# Side-chain swaps in a nanobody against a Leuconostoc Panacea domain protein

## The covered surface

The nanobody covered a patch of short helical stretches and loops, rich in acidic and aromatic side chains, on a Panacea domain-containing protein from Leuconostoc. The sequence used may represent one domain of that protein. All structures were computed, and every effect on binding was judged from how a predicted interface scored, without any measurement.

Target sequence: MSSENRVEVQNPLAVANYVIDLAVSEKHPVTNLKLQKILYYLQAAFLHEERQPLIDTKFSRWQFGPVSQEVYYSFNSHGASAITEPAQTIDFEEFDIETPKINLEEKYVDELKEYTINLLKIPAWELVEKTHEQALWSDYSDDIKAFSAPDYNNEEIQKYFDEGSAEELWKSN

Starting nanobody: QVQLVESGGGLVQAEGSLRLSCLVSGDAFSSHSMGWYRQAPGKQREFVARIWSAHSMSYADSVRGRFTISKDNSKKTLYLQMGSLQPEDTAVYYCRLYYDDEYWGQGTQVTVSS

Predicted structure:
């Protein structure tokens, strides 16, 4: 029953690496800032379209919009530069370097690819502006300035897009 | 309900070490990932490290190679072993349980003097 249509929740670095690899192949590599907005919209897309989260992360309410902090700080050394190499993890017990990769059924990989390509076409400043216009973010602007805003939760993201309160940017026009 | 209680903070000289602990009360959340965050005065709370299992962890770039996150399920305790400490590591450190609700500890102060 539940296994029929279940999206396996993915390691946030695995989804980030997928986006980075696809962005490079589309000749539009992303900065850390743009990566964060794309991840937020991919989560929103799967919550709205598939009724299940894609990414095993929480998004923080930061000055420039939603951020998956574990992804952000994995690429912090890039500053404002485009990211062209995937994140790696080290298994110290096995003395091995691993590159997290998505593990999704083909139909969800196809869906992820379509949404990511559509989001890559949107400039980072526009993605930031769109997130700032969302009540999910703007209602917390004082708390954001005070460094005290709570993270987004999946239920509020899903409800916000289900109600048509924000543009579904992962879809083509 | 779940409660998280951090301990092990304190004053340490640069290049020193500390081990932080986070005791988790309530039903076992050994199946849930846990993490450490920190907040320095005038800065946002920032990610430090996350652990899913003994072989699956991630670290912020700034602490990779110096800090080690670990988890003891039998003691319901999360650890952060901090080595080669620098003044910029000074912050209140919080543990987090990754669940639908936000579960944070009260924080433990780490102060690194030069």
């Amino acid at each position: 029953m539940s296994s029929e249509n279940r999206v396996e929740v993915q390691n946030p670095l695995a989804v980030a690496n997928y986006v980075i690899d696809l962005a490079v192949s589309e000749k539009h590599p992303v900065t850390n800032l743009k990566l964060q907005k794309i991840l937020y919209y991919l989560q929103a897309a799967f919550l709205h379209e598939e009724r299940q989260p894609l990414i095993d992360t929480k998004f923080s309410r930061w000055q420039f919009g939603p951020v998956s902090q574990e992804v952000y700080y994995s690429f912090n050394s890039h500053g404002a530069s485009a990211i062209t190499e995937p994140a790696q993890t080290i298994d110290f017990e096995e003395f091995d370097i691993e590159t997290p990769k998505i593990n999704l059924e083909e139909k969800y990989v196809d869906e992820l690819k379509e949404y990511t390509i559509n989001l890559l076409k949107i400039p980072a400043w526009e993605l930031v502006e769109k997130t700032h216009e969302q009540a999910l973010w703007s209602d917390y602007s004082d708390d954001i300035k005070a460094f005290s805003a709570p993270d987004y939760n999946n239920e509020e993201i899903q409800k916000y897009f289900d109600e048509g309160s924000a543009e579904e940017l992962w879809k083509s026009n | 309900q779940v409660q998280l209680v951090e301990s092990g903070g304190g004053l340490v000289q640069a290049e020193g070490s500390l081990r932080l602990s986070c005791l988790v009360s309530g039903d076992a959340f050994s199946s849930h990932s846990m993490g450490w965050y920190r907040q320095a005065p005038g800065k946002q709370r920032e990610f430090v490290a996350r652990i899913w299992s003994a072989h699956s962890m991630s670290y912020a770039d700034s602490v990779r190679g110096r800090f080690t996150i670990s988890k003891d399920n039998s003691k319901k305790t999360l650890y952060l072993q901090m080595g080669s400490l620098q003044p910029e590591d000074t912050a209140v450190y919080y543990c987090r349980l990754y669940y639908d609700d936000e579960y944070w500890g009260q924080g433990t102060q780490v102060t690194v003097s030069s």

Residues were numbered sequentially along each chain, without an antibody numbering scheme. In the starting model, the nanobody's framework lay against a target helix carrying Gln69, Glu70 and Tyr73. CDR2 reached the target's Pro12, Asp56, Glu70 and Glu93, while CDR3 met its Lys58 and Asp151. A script chose each swap, and each mutant was built from and compared with the incumbent, the best design up to that point.

## CDR3 at the target's Lys58 and Asp151

For binding to the target, glycine in place of Asp100 in CDR3 was predicted to be very harmful. The aspartate had hydrogen-bonded through its backbone to the target's Lys58, and the mutant could not be placed reliably on the target. Glycine retains those backbone atoms, so the loss may have reflected a looser loop or the removal of a negative charge near the lysine.

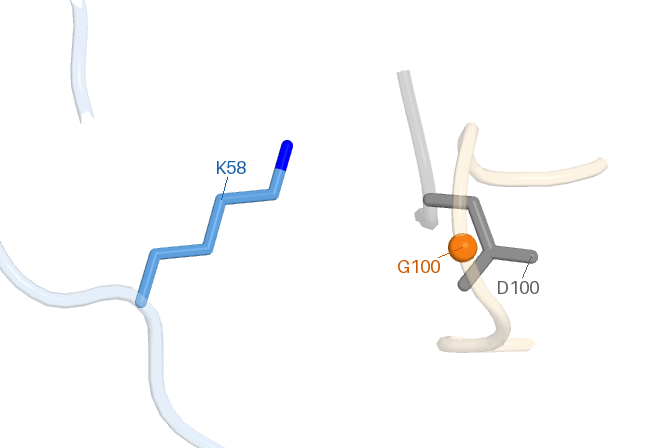
Glycine in place of Asp100 near the target's Lys58, with the old side chain gray, the new residue orange and target residues blue, as in all close-ups. The close-ups each come from a single predicted structure, whose polar contacts are dashed; only those that persist from model to model count as bonds in the text.

The next mutant carried tyrosine in place of Arg96, also in CDR3, which hurt predicted binding. Arg96 had rested against the target's Lys58 and formed a salt bridge with its Asp151. The mutant's binding mode was uncertain, but a neutral ring could not have supplied that charge pairing.

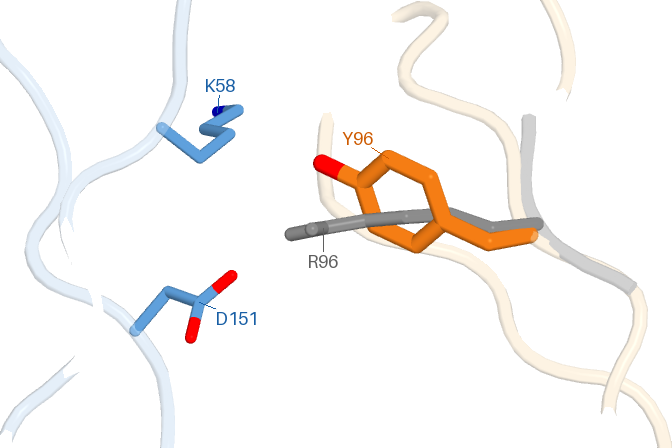
Tyrosine in place of Arg96, overlaid on the earlier design's pose, with target Lys58 and Asp151.

In the mutant with lysine in place of Glu102, predicted recognition of the target was far poorer. This CDR3 glutamate had hydrogen-bonded to the backbone of the target's Asp151, despite lying close to that residue's like charge. Charge reversal yielded no dependable model of the complex. The hydrogen bond may have outweighed the repulsion, or the new lysine may have been repelled by the nanobody's Arg96 or the target's Lys58.

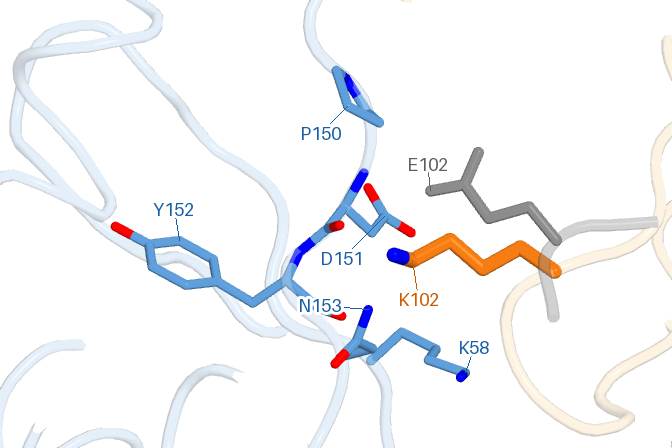
Lysine in place of Glu102, overlaid on the earlier design's pose, with target Lys58, Pro150, Asp151, Tyr152 and Asn153.

With lysine in place of Arg96, the prediction was that binding would be severely compromised. The positive charge survived, yet no trustworthy arrangement emerged to replace arginine's contacts with the target's Lys58 and Asp151. Charge alone therefore seemed insufficient. Arginine reaches farther than lysine, and its flat guanidinium group can engage both oxygens of a carboxylate.

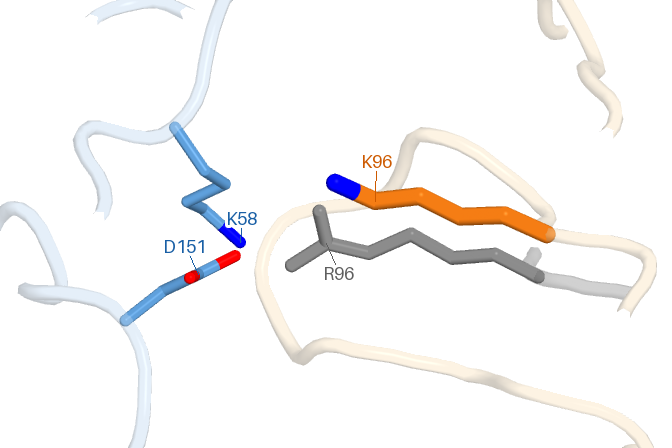
Lysine in place of Arg96, with target Lys58 and Asp151.

Binding was evaluated for aspartate in place of Tyr99 in CDR3, which helped in the prediction, and this mutant became the incumbent. Both residues made the same backbone hydrogen bond to the target's Lys58, so the contacts did not explain the gain. A small acidic side chain may have suited the loop, or the charge of that lysine, better than an aromatic ring. All later mutants carried Asp99.

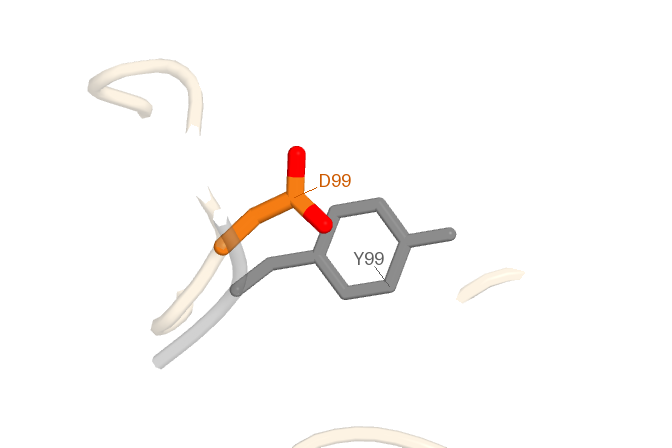
Aspartate in place of Tyr99, with no target residue close enough to be drawn.

## CDR2 and CDR3 along the target's Asp56 to Lys58 loop

Predicted affinity with histidine in place of Arg50 in CDR2 turned out far lower. Arg50 had formed salt bridges with the target's Asp56 and Glu70 and a hydrogen bond to the Asp56 backbone. The mutant found no well-defined position on the target. Histidine is shorter and mostly uncharged at neutral pH, so it was probably unable to link the acidic side chains.

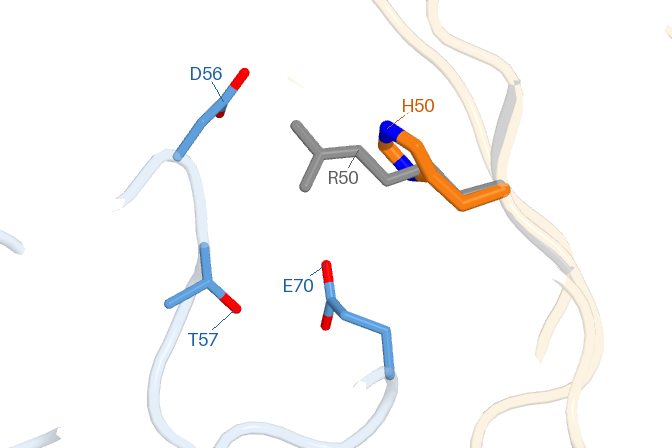
Histidine in place of Arg50, overlaid on the earlier design's pose, with target Asp56, Thr57 and Glu70.

Tyrosine in place of Asp100 was computed to be strongly detrimental to binding. In the incumbent, Asp100 only grazed the target's Lys58 and Asn153, and such light contact did not explain why the mutant's placement became unreliable. Since both glycine and tyrosine had fared badly, the aspartate may have contributed through its charge or by shaping CDR3.

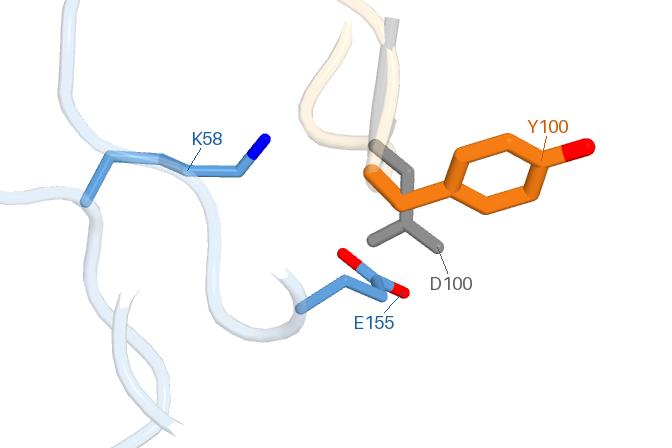
Tyrosine in place of Asp100, with target Lys58 and Glu155.

Another swap put serine in place of Arg96, and it greatly weakened predicted binding. The complex could not be modelled with confidence. Serine's short, neutral side chain presumably could neither reach the target's Asp151 nor cover the surface arginine had offered to Lys58.

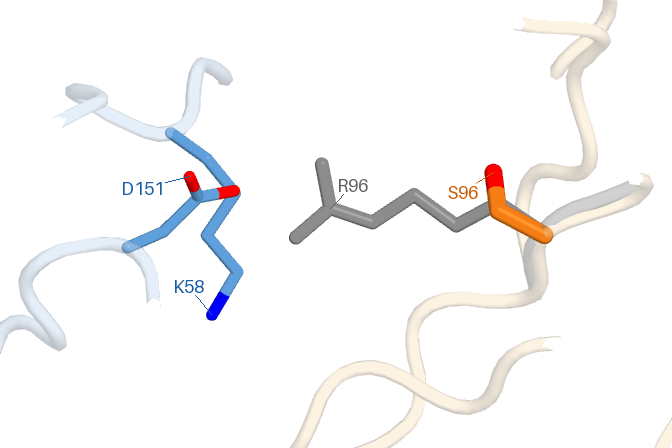
Serine in place of Arg96, overlaid on the earlier design's pose, with target Lys58 and Asp151.

In the mutant with tryptophan in place of Tyr98 in CDR3, modelled recognition was poorer. Tyrosine had brushed the target's Lys58 and Glu70, and the larger ring extended this faint contact to Asp56 and Thr57. Elsewhere, the nanobody's His55 and Asp61 gained hydrogen bonds to the target's Glu93 and Ser77, respectively, and its Tyr59 settled against Phe92. These additions did not account for the decline, though the bulkier ring may have fitted awkwardly.

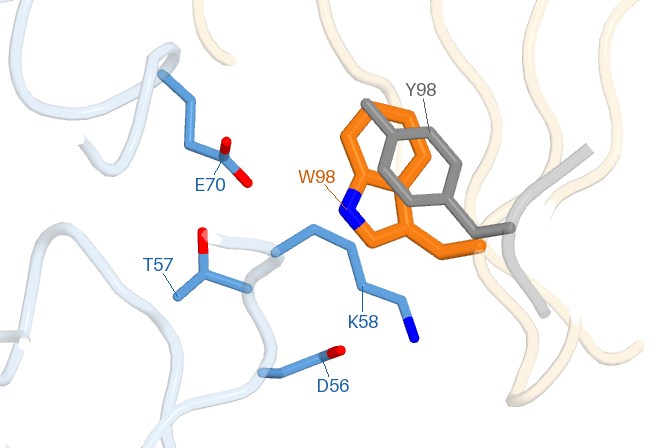
Tryptophan in place of Tyr98, with target Asp56, Thr57, Lys58 and Glu70.

With phenylalanine in place of Asp99, binding would probably be much impaired, according to the computation. Asp99 had hydrogen-bonded through its backbone to the target's Lys58, whereas the mutant lacked a credible bound arrangement. Both aromatic residues tried here had ranked below aspartate, which suggested that this position, with its side chain clear of the target, preferred something small or acidic.

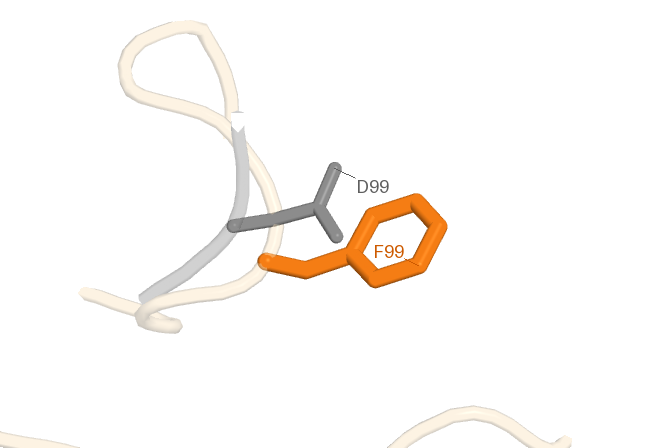
Phenylalanine in place of Asp99, overlaid on the earlier design's pose, with no target residue close enough to be drawn.

Evaluation of arginine in place of Tyr98 indicated a large loss of predicted binding. The tyrosine's slight contacts with the target's Lys58 and Glu70 gave way to an uncertain placement. Although Glu70 offered a possible partner, the added positive charge may have been unwelcome beside Lys58, or the loop may have needed a ring here.

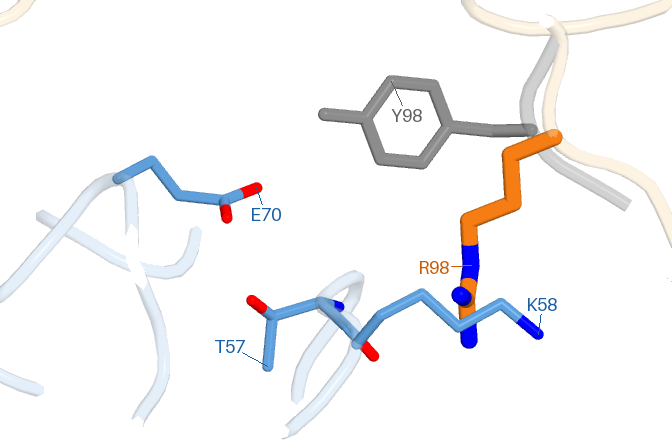
Arginine in place of Tyr98, overlaid on the earlier design's pose, with target Thr57, Lys58 and Glu70.

Computed affinity with asparagine in place of Arg50 came out much lower, and the mutant's position on the target was unresolved. Asparagine can donate hydrogen bonds, but it has neither the length nor the charge that had apparently let arginine pair with the target's Asp56 and Glu70.

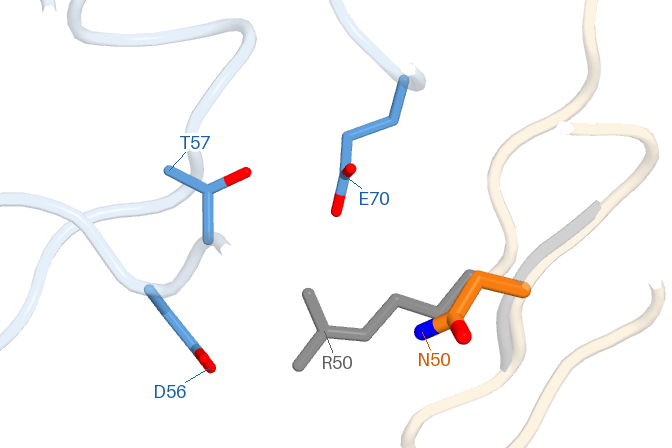
Asparagine in place of Arg50, overlaid on the earlier design's pose, with target Asp56, Thr57 and Glu70.

For predicted binding, histidine in place of Arg96 was highly unfavorable. No reliable complex was obtained. The short, largely neutral imidazole was probably a poor substitute for arginine, both in the salt bridge with the target's Asp151 and alongside Lys58.

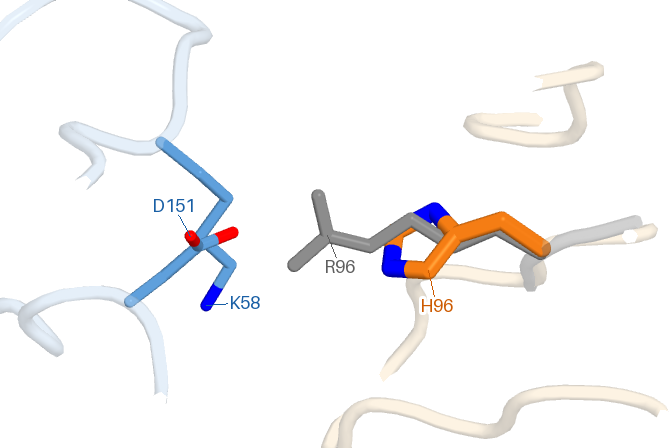
Histidine in place of Arg96, overlaid on the earlier design's pose, with target Lys58 and Asp151.

A further mutant had leucine in place of Arg96, which sharply reduced predicted binding and left the bound geometry in doubt. Leucine could in principle have leaned on the aliphatic stem of the target's Lys58, but it offered nothing to Asp151. Together with the tyrosine, lysine, serine and histidine mutants, it pointed to a need for arginine's combination of reach, shape and charge.

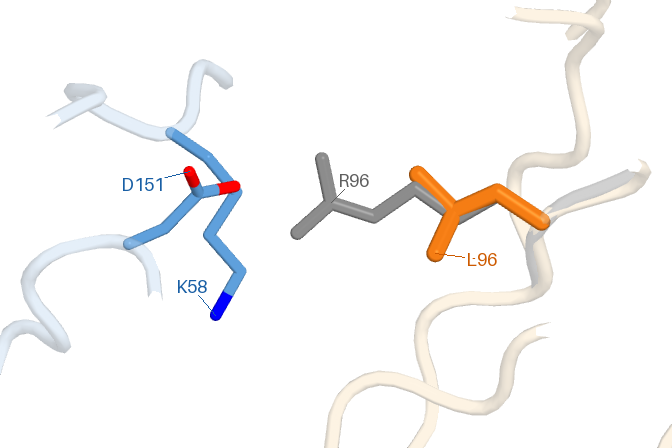
Leucine in place of Arg96, overlaid on the earlier design's pose, with target Lys58 and Asp151.

## The surroundings of the target's Glu70

In the mutant with glycine in place of Arg50, recognition was predicted to be far weaker. Its placement was again unreliable. Removing the side chain would have deprived the target's Asp56 and Glu70 of their shared positive partner, a deficit that also fitted the histidine and asparagine results.

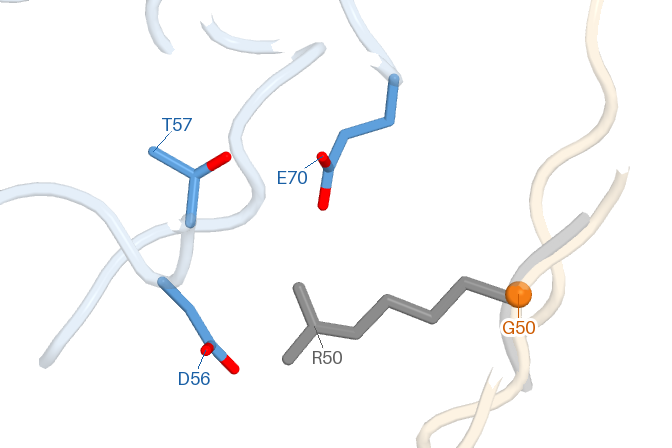
Glycine in place of Arg50, overlaid on the earlier design's pose, with target Asp56, Thr57 and Glu70.

With phenylalanine in place of Tyr98, binding was expected to be essentially unaffected, and the incumbent was retained. The ring still skimmed the target's Lys58 but no longer reached Glu70, while the nanobody's Asp61 gained a hydrogen bond to Ser77. The hydroxyl thus appeared dispensable. Given the tryptophan and arginine results, a neutral six-membered ring seemed to be what suited this position.

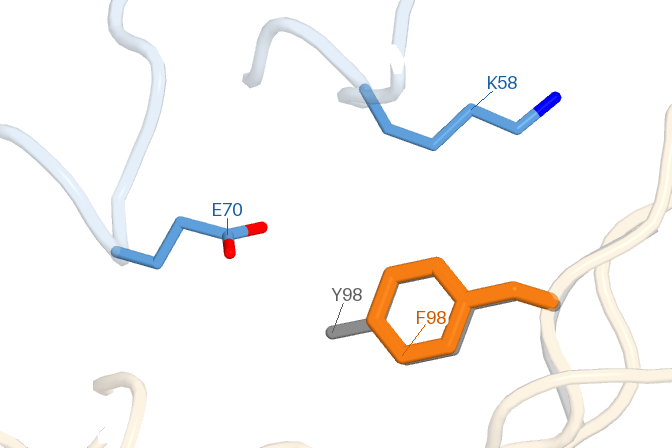
Phenylalanine in place of Tyr98, with target Lys58 and Glu70.

Binding was assessed for valine in place of the nanobody's Ser58 in CDR2, which helped greatly in the prediction, and the mutant became the incumbent. Serine had made only marginal contact with the target's Leu13 and Glu70, whereas valine nestled against Leu13. Its branched, nonpolar side chain probably shielded that leucine from water better than a hydroxyl had. The nanobody's His55 also regained its hydrogen bond to Glu93, although the same bond had appeared in the poorer Trp98 mutant and so was unlikely to explain the gain alone.

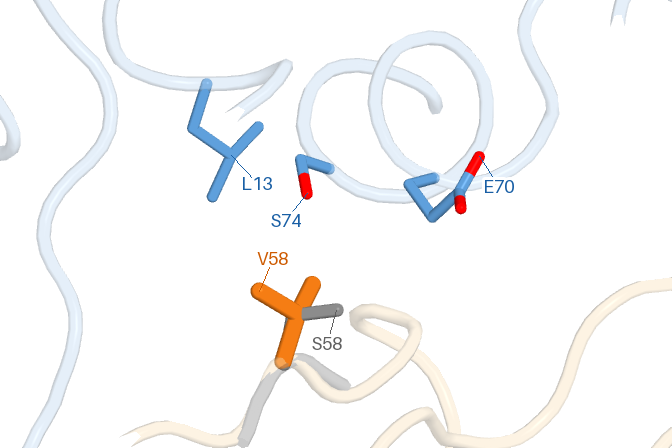
Valine in place of the nanobody's Ser58, with target Leu13, Glu70 and Ser74.

## The interface as a whole

The best design carried aspartate in place of Tyr99 and valine in place of Ser58. Its predicted binding was far better than that of the starting nanobody, although the modelled interface was only moderately confident.

Final nanobody: QVQLVESGGGLVQAEGSLRLSCLVSGDAFSSHSMGWYRQAPGKQREFVARIWSAHSMVYADSVRGRFTISKDNSKKTLYLQMGSLQPEDTAVYYCRLYDDDEYWGQGTQVTVSS

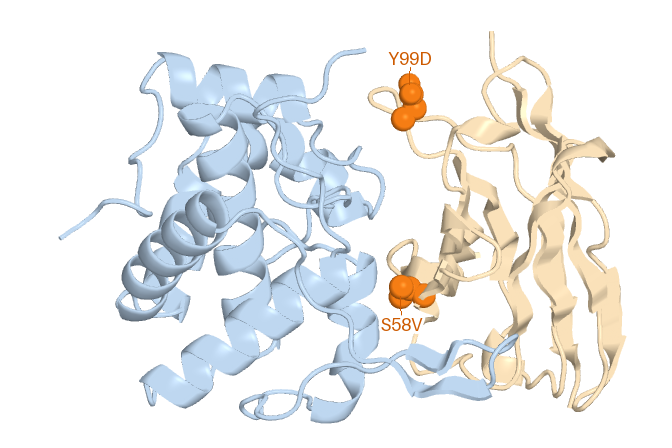
The final complex, with the target pale blue, the nanobody pale orange and the side chains that differ from the start shown as orange spheres.

In this model, the framework supplied a broad footing. Its Arg45, Glu46, Phe47, Ala60 and Asp61 engaged the target's helical stretch from Gln69 to Ser74, while Gln39 and Gln44 met the target's Phe147, and Gln44 also its Trp62. In CDR2, Trp52 contacted the target's Pro12 and Asp56, and His55 its Glu93. None of these nanobody positions was varied, so their preferences remained untested.

Among the positions examined, the predictions favored arginine at nanobody position 50, pairing with the target's Asp56 and Glu70, and at position 96, pairing with Asp151 alongside Lys58. They favored a small hydrophobic side chain, valine, at position 58 against the target's Leu13, and tyrosine or phenylalanine at position 98. Despite the acidic character of the patch, they also favored acidic residues at positions 99, 100 and 102, where CDR3 passed the target's Lys58 and Asp151. They argued against replacing either arginine, even with lysine at 96, and against positive charge at 98 or 102, tryptophan at 98, aromatic rings at 99 or 100, and glycine at 100.